# Nanobody variants against a phospholipase C2 domain

The target is the C2 domain of 1-phosphatidylinositol 4,5-bisphosphate phosphodiesterase epsilon-1 from Caenorhabditis elegans.

Target sequence: LLYNKFLPLSKDIAGHSALLLNLTIISGQHVYPNTHYASLYVEIEVIGIHNDCVREKSKVVQRNSVNPIWNHTTQLRIACVDLAFLRIAVCDSGQNGRVVAHRVVPVKCIRPGFRHLPLRTPTNLPI

Starting nanobody, numbered sequentially: DVQLQASGGGSVQAGGSLRLSCVASQNVSSFFYVGWYRQVPGSQRERVALILDEYTNYAGSVEGRFTISRDNAKNSIYLQMNNLKPEDSAVYYCRARDGGDYWGQGTQVTVSS

Structure prediction before any mutation:
């Protein structure tokens, strides 16, 4: 489950779309098939122009891979929305941050409000 | 541990075509991110084309002329470059990510007018 809220940045900066994205990663549901007690965190990454690139991590939720609750809130300033992608990765702290599932979405396709983000395995299969 | 080898560069007249190849030492299906970048001496490396999972993205200056693709059977990433212009002259680098971040050694493209 994701909560997001968009605040437009007013921009006379080179005519590009710009965005302030308030993003909360609330929880996961069934994010690690066949495992109930992994300790998971979320990595949030913006992939775009150099100045928009950022990576950050949530807290680790211990021993709950069925329905972990992170409630991680971040503000992401994205100067060039048209070239930006948001990557959400669920990582296993007990396996050196091994990515269990992820999803990439274009930033321009993100809508405000509560969203369910379907994740994929590292081999790009739906979960 | 992961090696990317770029090839296919060369000299061509404006309006011509080239196809760049990047061969990986592991199965390219494991990469969520494959891309091509280019750099002119004295400038920053710029993104030309990118595949992120199911999404494909191009720099505005090359859209409609360049096509990125991958071939999992050949462990290869390609950039088909058509209608080349002198401003496309650069060293082209392939890039891939799976958890790590890997770069090829580059291949020179020179477009003469």
């Amino acid at each position: 489950l994701l909560y997001n809220k968009f605040l437009p940045l007013s921009k006379d900066i080179a005519g590009h779309s710009a965005l302030l994205l308030n993003l909360t990663i609330i929880s996961g549901q069934h994010v690690y098939p066949n495992t109930h007690y992994a300790s998971l965190y979320v990595e949030i990454e913006v992939i775009g122009i150099h100045n928009d690139c950022v990576r950050e991590k949530s807290k680790v939720v211990q021993r709950n891979s069925v329905n972990p609750i992170w409630n991680h809130t971040t503000q992401l300033r994205i100067a060039c929305v048209d070239l930006a992608f948001l990557r959400i990765a669920v990582c296993d702290s007990g396996q050196n941050g091994r990515v269990v599932a992820h999803r990439v979405v274009p930033v321009k396709c993100i809508r405000p409000g509560f969203r369910h983000l379907p994740l994929r395995t590292p081999t790009n299969l739906p979960i | 541990d992961v090696q990317l080898q770029a090839s296919g560069g060369g000299s061509v007249q404006a309006g011509g075509s080239l196809r760049l190849s990047c061969v990986a030492s592991q199965n390219v299906s494991s990469f969520f991110y494959v891309g091509w970048y280019r750099q002119v001496p004295g400038s920053q490396r710029e993104r030309v084309a990118l595949i992120l999972d199911e999404y494909t993205n191009y720099a505005g200056s090359v859209e409609g002329r360049f096509t990125i693709s991958r071939d999992n059977a050949k462990n290869s990433i390609y950039l088909q470059m058509n209608n080349l212009k002198p401003e496309d002259s650069a060293v082209y680098y392939c890039r891939a990510r799976d958890g790590g971040d890997y770069w090829g050694q580059g291949t020179q493209v020179t477009v003469s007018s």

All structures and binding effects described here are computed predictions, not measurements.

## F to N at position 32, Y to W at position 55

What do a polar N32 in CDR1 and a larger W55 in CDR2 do to the starting nanobody?

The modelled interaction gets much weaker. Originally, F32 rests against target R87 and H102, and Y55 against target F85, V104 and P106. The variant cannot be placed reliably, and either mutation could be responsible.

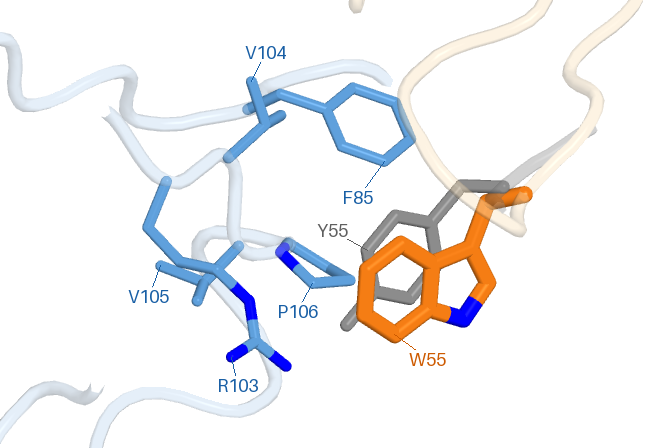
Y to W at position 55, with the old side chain gray, the new one orange, and target residues including F85, V104 and P106 blue. Dashes in these pictures mark polar contacts in a single prediction; the text goes by what most predictions agree on, which may be fewer bonds.

## L to F at position 52

How does an aromatic F52 fare in CDR2?

It comes out far behind in the prediction. L52 sits against a hydrophobic patch formed by target I47, F85 and V104. No dependable binding mode emerges with F52, perhaps because its rigid ring is too bulky.

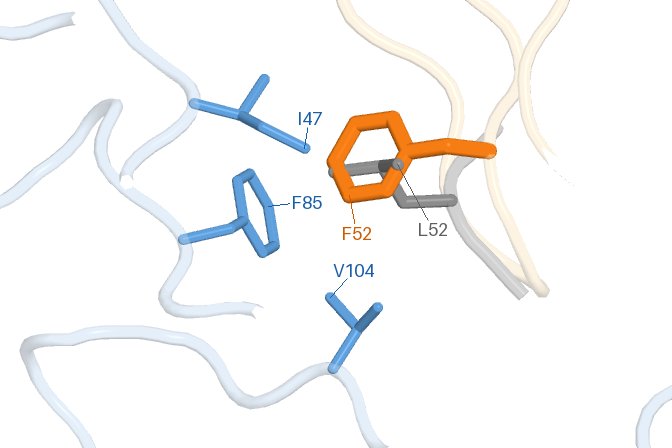
L to F at position 52, beside target I47, F85 and V104.

## R to Q at position 97

What happens when CDR3 carries a neutral Q97?

This is expected to reduce affinity sharply. R97 forms a salt bridge with target E45, although it also lies near the positive target residues R55 and R87. The variant's placement is uncertain, but losing the attraction plausibly outweighs any relief from repulsion.

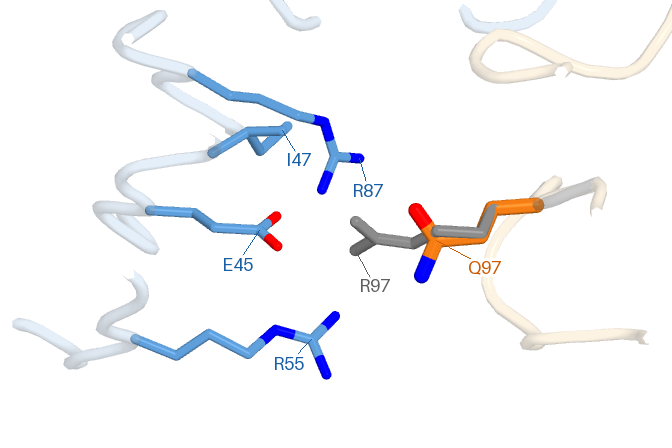
R to Q at position 97, overlaid on the earlier pose near target E45, R55 and R87.

## F to I at position 32, Y to F at position 55

How do I32 and F55, both hydrophobic, perform together?

They are far inferior by the score, and no convincing complex forms. One mutation removes the ring facing target R87 and H102, and the other strips the hydroxyl from the ring beside target F85, V104 and P106. Their effects cannot be separated.

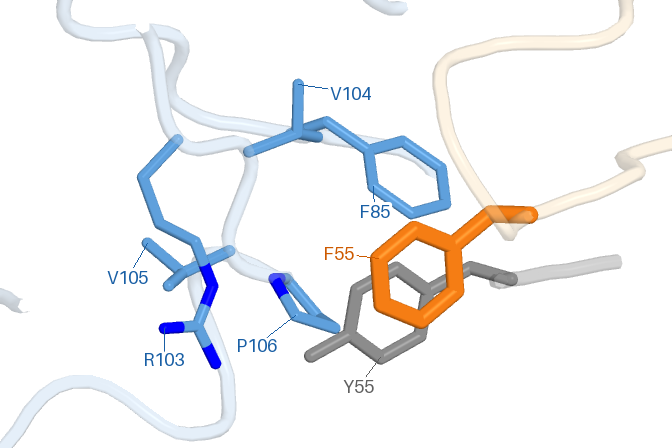
Y to F at position 55, near target F85, V104 and P106.

## Y to M at position 33, R to K at position 97

What follows from a flexible M33 in CDR1 and a still positive K97?

The modelled interaction gets weaker. K97 keeps the salt bridge to target E45, but M33 only grazes target I47, which Y33 lay against. Binder F32 now reaches I47, while L52 and Y55 both lose target V104. Looser hydrophobic packing may explain the decline.

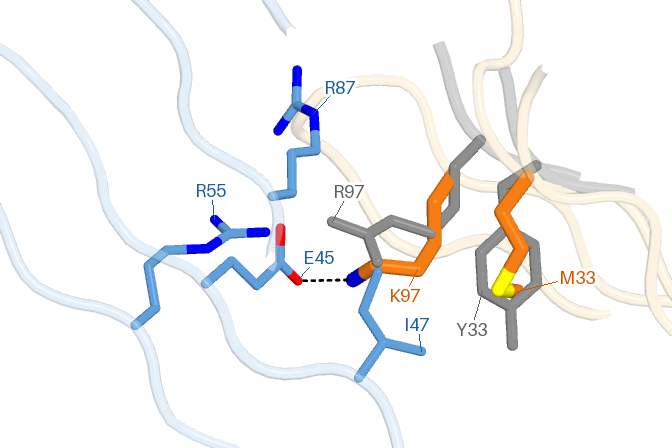
R to K at position 97 and Y to M at position 33, near target E45 and I47.

## F to I at position 32, D to E at position 53

Does pairing I32 with a longer acid in CDR2, E53, change the prediction?

The pair comes out far behind. In the running best, F32 touches target R87 and H102, and D53 hydrogen bonds to H102. Both mutations thus alter partners of the same histidine, though the variant yields no trustworthy contacts to compare.

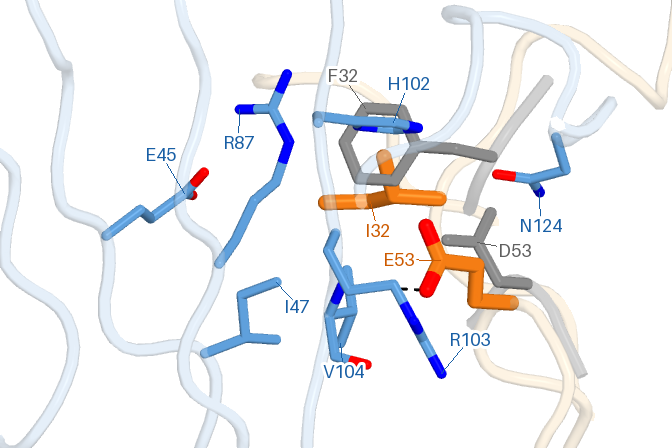
D to E at position 53 and F to I at position 32, near target R87, H102 and N124.

## N to S at position 57

What does a smaller polar residue, S57, do in CDR2?

It is expected to enhance affinity, and this variant becomes the running best. Like N57, S57 contacts target F85, while binder D53 gains contact with target N124. The shorter side chain may let the loop settle more comfortably.

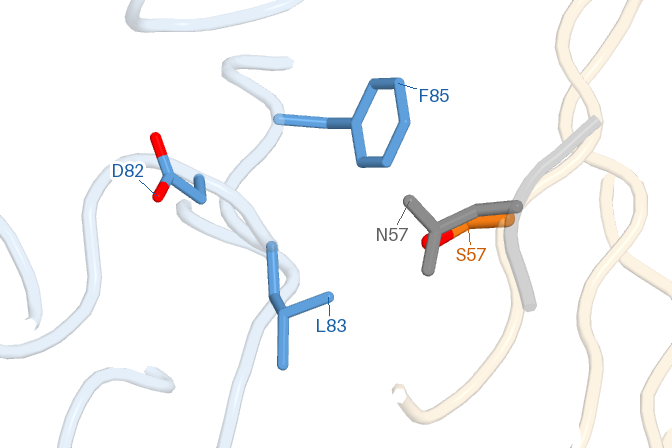
N to S at position 57, beside target D82, L83 and F85.

## L to W at position 52, D to T at position 53

With S57 carried forward, how do a bulky W52 and a neutral T53 fare?

The variant is far inferior by the score. Beforehand, L52 meets target I47, F85 and V104, and D53 engages target H102 and N124. Afterward, no reliable arrangement is found. Crowding at 52 would fit the F52 result, but T53 may contribute.

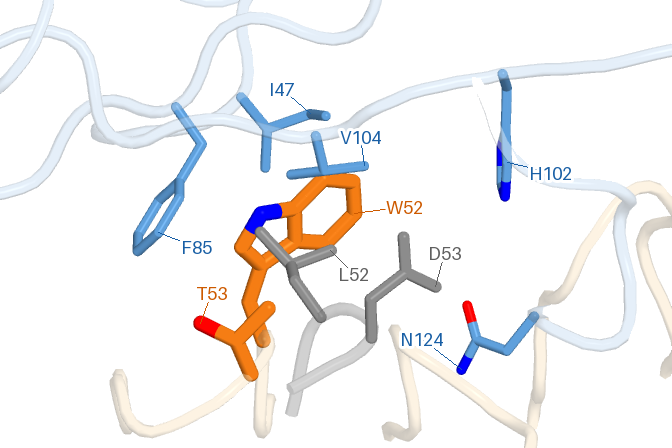
L to W at position 52 and D to T at position 53, near target F85, H102 and V104.

## F to L at position 32

What is the effect of an aliphatic L32 alone?

The modelled interaction becomes much weaker, and the nanobody's position is left in doubt. F32 offers a flat face to target R87 and H102. Aromatic rings pair well with arginine and histidine, which suggests that hydrophobicity alone is insufficient here.

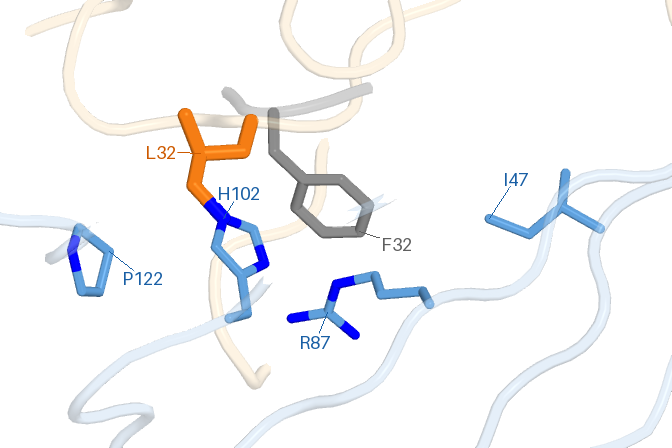
F to L at position 32, near target I47, R87 and H102.

## L to M at position 52, Y to H at position 55

How does CDR2 respond to M52 with H55?

A large reduction in affinity is expected. L52 and Y55 jointly cover target F85 and V104, whereas the variant has no well-defined fit. A more flexible chain or a smaller, more polar ring might cover this patch poorly.

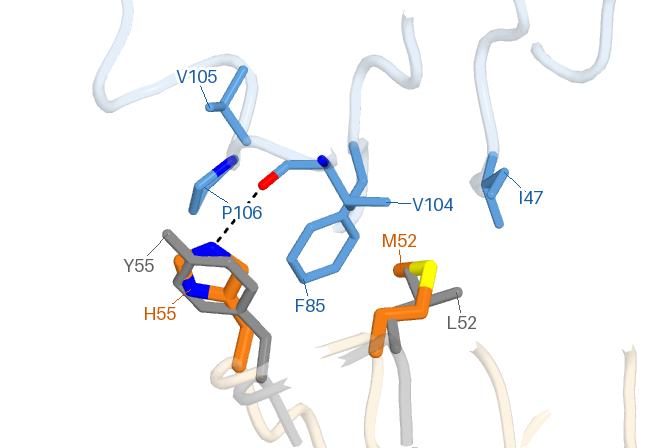
Y to H at position 55 and L to M at position 52, near target F85, V104 and P106.

## Y to F at position 33, G to Q at position 99

What comes of dropping a hydroxyl with F33 and adding a CDR3 side chain with Q99?

The variant comes out ahead in the prediction and becomes the running best. F33 preserves the contact with target I47. G99 had no consistent partner, but Q99 lies against target R98 and V99 and hydrogen bonds to the V99 backbone.

In the binder's framework, Q44 gains packing and a hydrogen bond with target H50, and R47 settles against target L83. The new CDR3 contacts are a plausible cause, though neither mutation is tested alone.

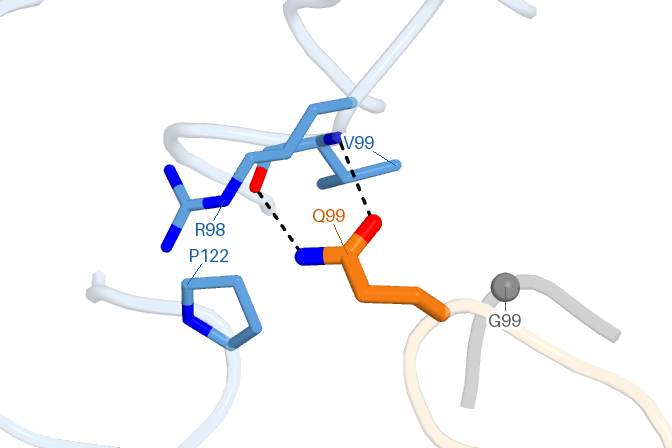
G to Q at position 99, beside target R98, V99 and P122.

## F to L at position 32, with F33 and Q99 present

Does L32 behave differently in this running best?

It again falls far behind in the prediction. L32 keeps target R87 but lacks the contact F32 makes with target H102. Binder Q99 also loses target V99, and Q44 loses its hydrogen bond to target H50, so the ring may help orient the whole nanobody.

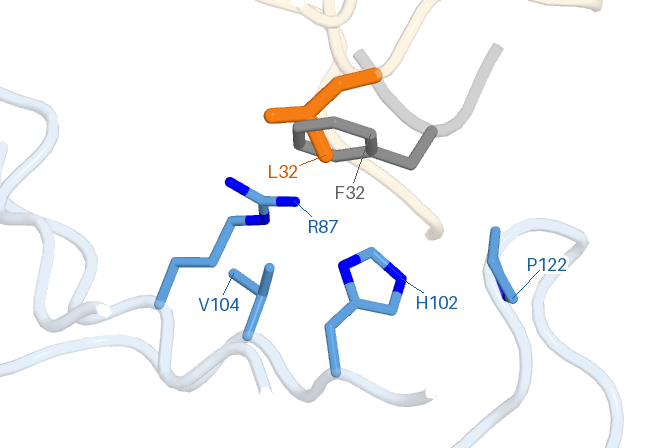
F to L at position 32, near target R87, H102 and V104.

## L to W at position 50, D to H at position 53

What do two new rings in CDR2, W50 and H53, bring?

They make the modelled interaction much weaker. L50 only brushes target I47, whereas W50 lies against I47 and G48. D53 touches target N124, whereas H53 hydrogen bonds to H102 and N124 and also meets R103 and V104.

However, binder F33 loses target I47, and Q44 loses target H50. The larger residues may gain local contacts at the expense of the overall fit.

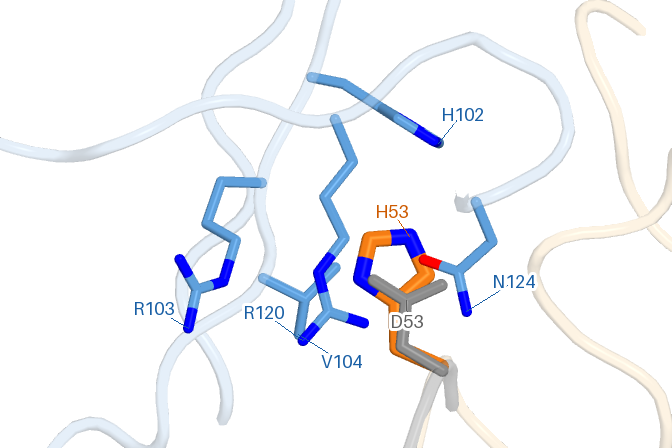
D to H at position 53, near target H102, V104 and N124.

## L to I at position 52

Does I52, the same size but branched closer to the backbone, make a difference?

It is superior by the score and joins the running best. I52 keeps target F85 and V104 but gives up target I47. Meanwhile, binder L50 gains F85 and D53 gains V104. Changing shape without adding bulk may let these neighbours approach the patch.

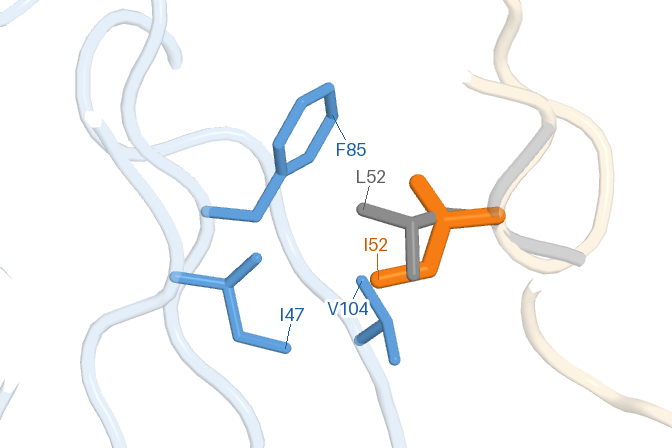
L to I at position 52, beside target I47, F85 and V104.

## S to A at position 30

What happens when A30 removes a hydroxyl from CDR1?

Predicted affinity is essentially unchanged, and the running best keeps S30. Serine skims target P122 and T123, and alanine only P122, consistent with a peripheral position. Elsewhere, binder D53 gains a salt bridge to target R120, while Y55 loses target V104.

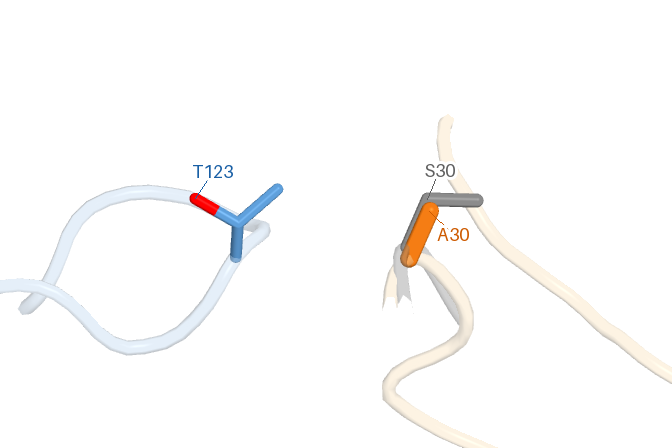
S to A at position 30, beside target T123.

## Q to Y at position 99

How does an aromatic Y99 compare with glutamine?

It is expected to reduce affinity greatly. Y99 touches target V99, H102 and P122 but lacks the hydrogen bond from Q99 to the V99 backbone. Binder F32 gains target V104 and D53 pairs with target R120, yet L50 loses target F85, and D53 and Y55 lose V104. The missing bond and disturbed CDR2 packing probably outweigh the gains.

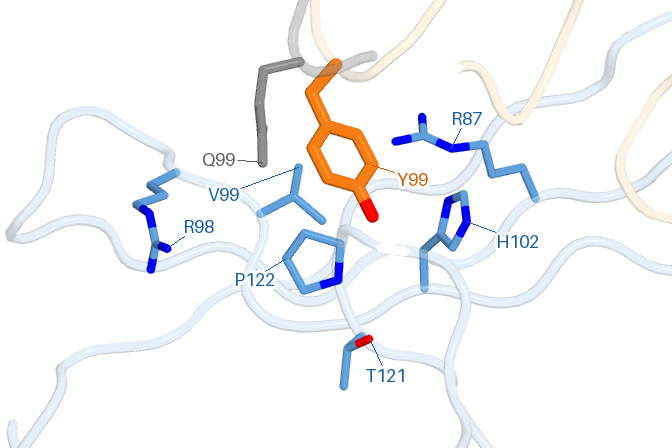
Q to Y at position 99, near target V99, H102 and P122.

## R to T at position 97

What does a short, uncharged T97 do?

The variant comes out far behind in the prediction. The salt bridge to target E45 disappears, and the nanobody adopts a different orientation, with T97 against target V104. This suggests that the charge pair helps set the binding geometry.

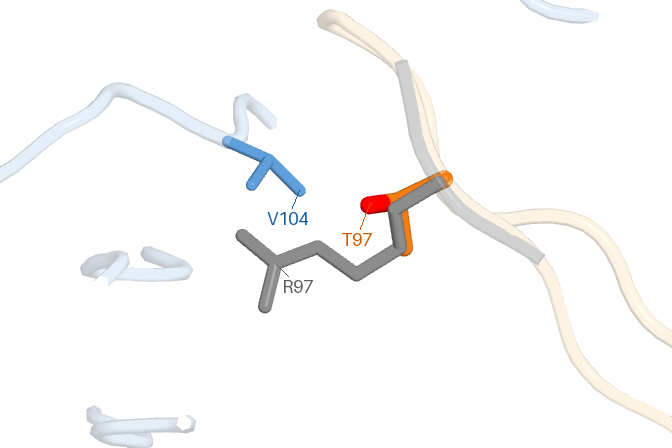
R to T at position 97, near target V104, with the old binder overlaid on the new pose.

## R to P at position 97

How does CDR3 take to a rigid P97?

The modelled interaction gets much weaker, with no credible bound arrangement. Proline cannot replace the salt bridge from R97 to target E45, and it may also distort the loop.

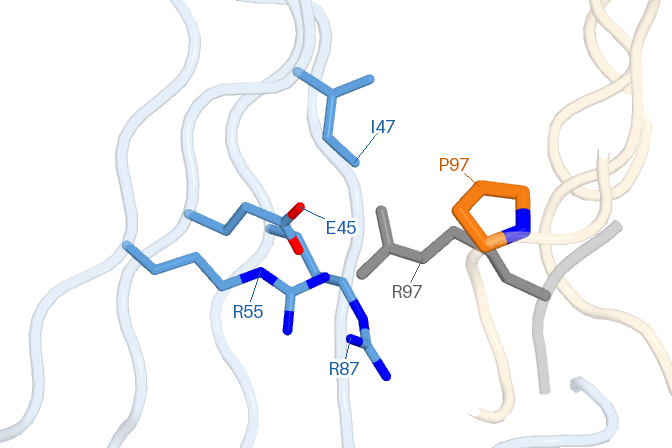
R to P at position 97, overlaid on the earlier pose near target E45, R55 and R87.

## The overall best design

The best design carries Y to F at position 33, L to I at position 52, N to S at position 57 and G to Q at position 99. It comes out far ahead of the start in the prediction, and its interface is modelled with confidence.

Final sequence: DVQLQASGGGSVQAGGSLRLSCVASQNVSSFFFVGWYRQVPGSQRERVALIIDEYTSYAGSVEGRFTISRDNAKNSIYLQMNNLKPEDSAVYYCRARDQGDYWGQGTQVTVSS

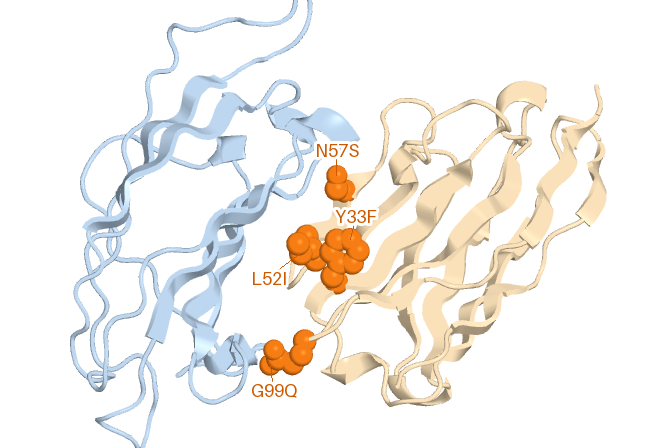
The final complex, with the target pale blue, the binder pale orange and the mutated side chains as orange spheres.

## What this target wants from a binder

The predictions favor a close-fitting CDR2 over target F85 and V104. Binder I52 and Y55 cover both, with L50 and a small S57 alongside F85. Nearby, binder D53 hydrogen bonds to target H102 and N124, and E54 pairs with target R120.

They also favor an aromatic F32 against target R87 and H102, a ring at 33 against target I47, and a positive residue at 97 facing target E45, as R97 provides. Binder Q99 bonds to the backbone of target V99, while framework Q44 and R47 bond to target H50 and the L83 backbone, respectively.

The predictions argue against removing the ring at 32, placing rings at 52 or 99, and neutralizing 97. Replacements at 53 and 55 also fare poorly, although they appear only alongside other mutations. Extra local contacts are no assurance of higher predicted affinity when established ones are lost elsewhere.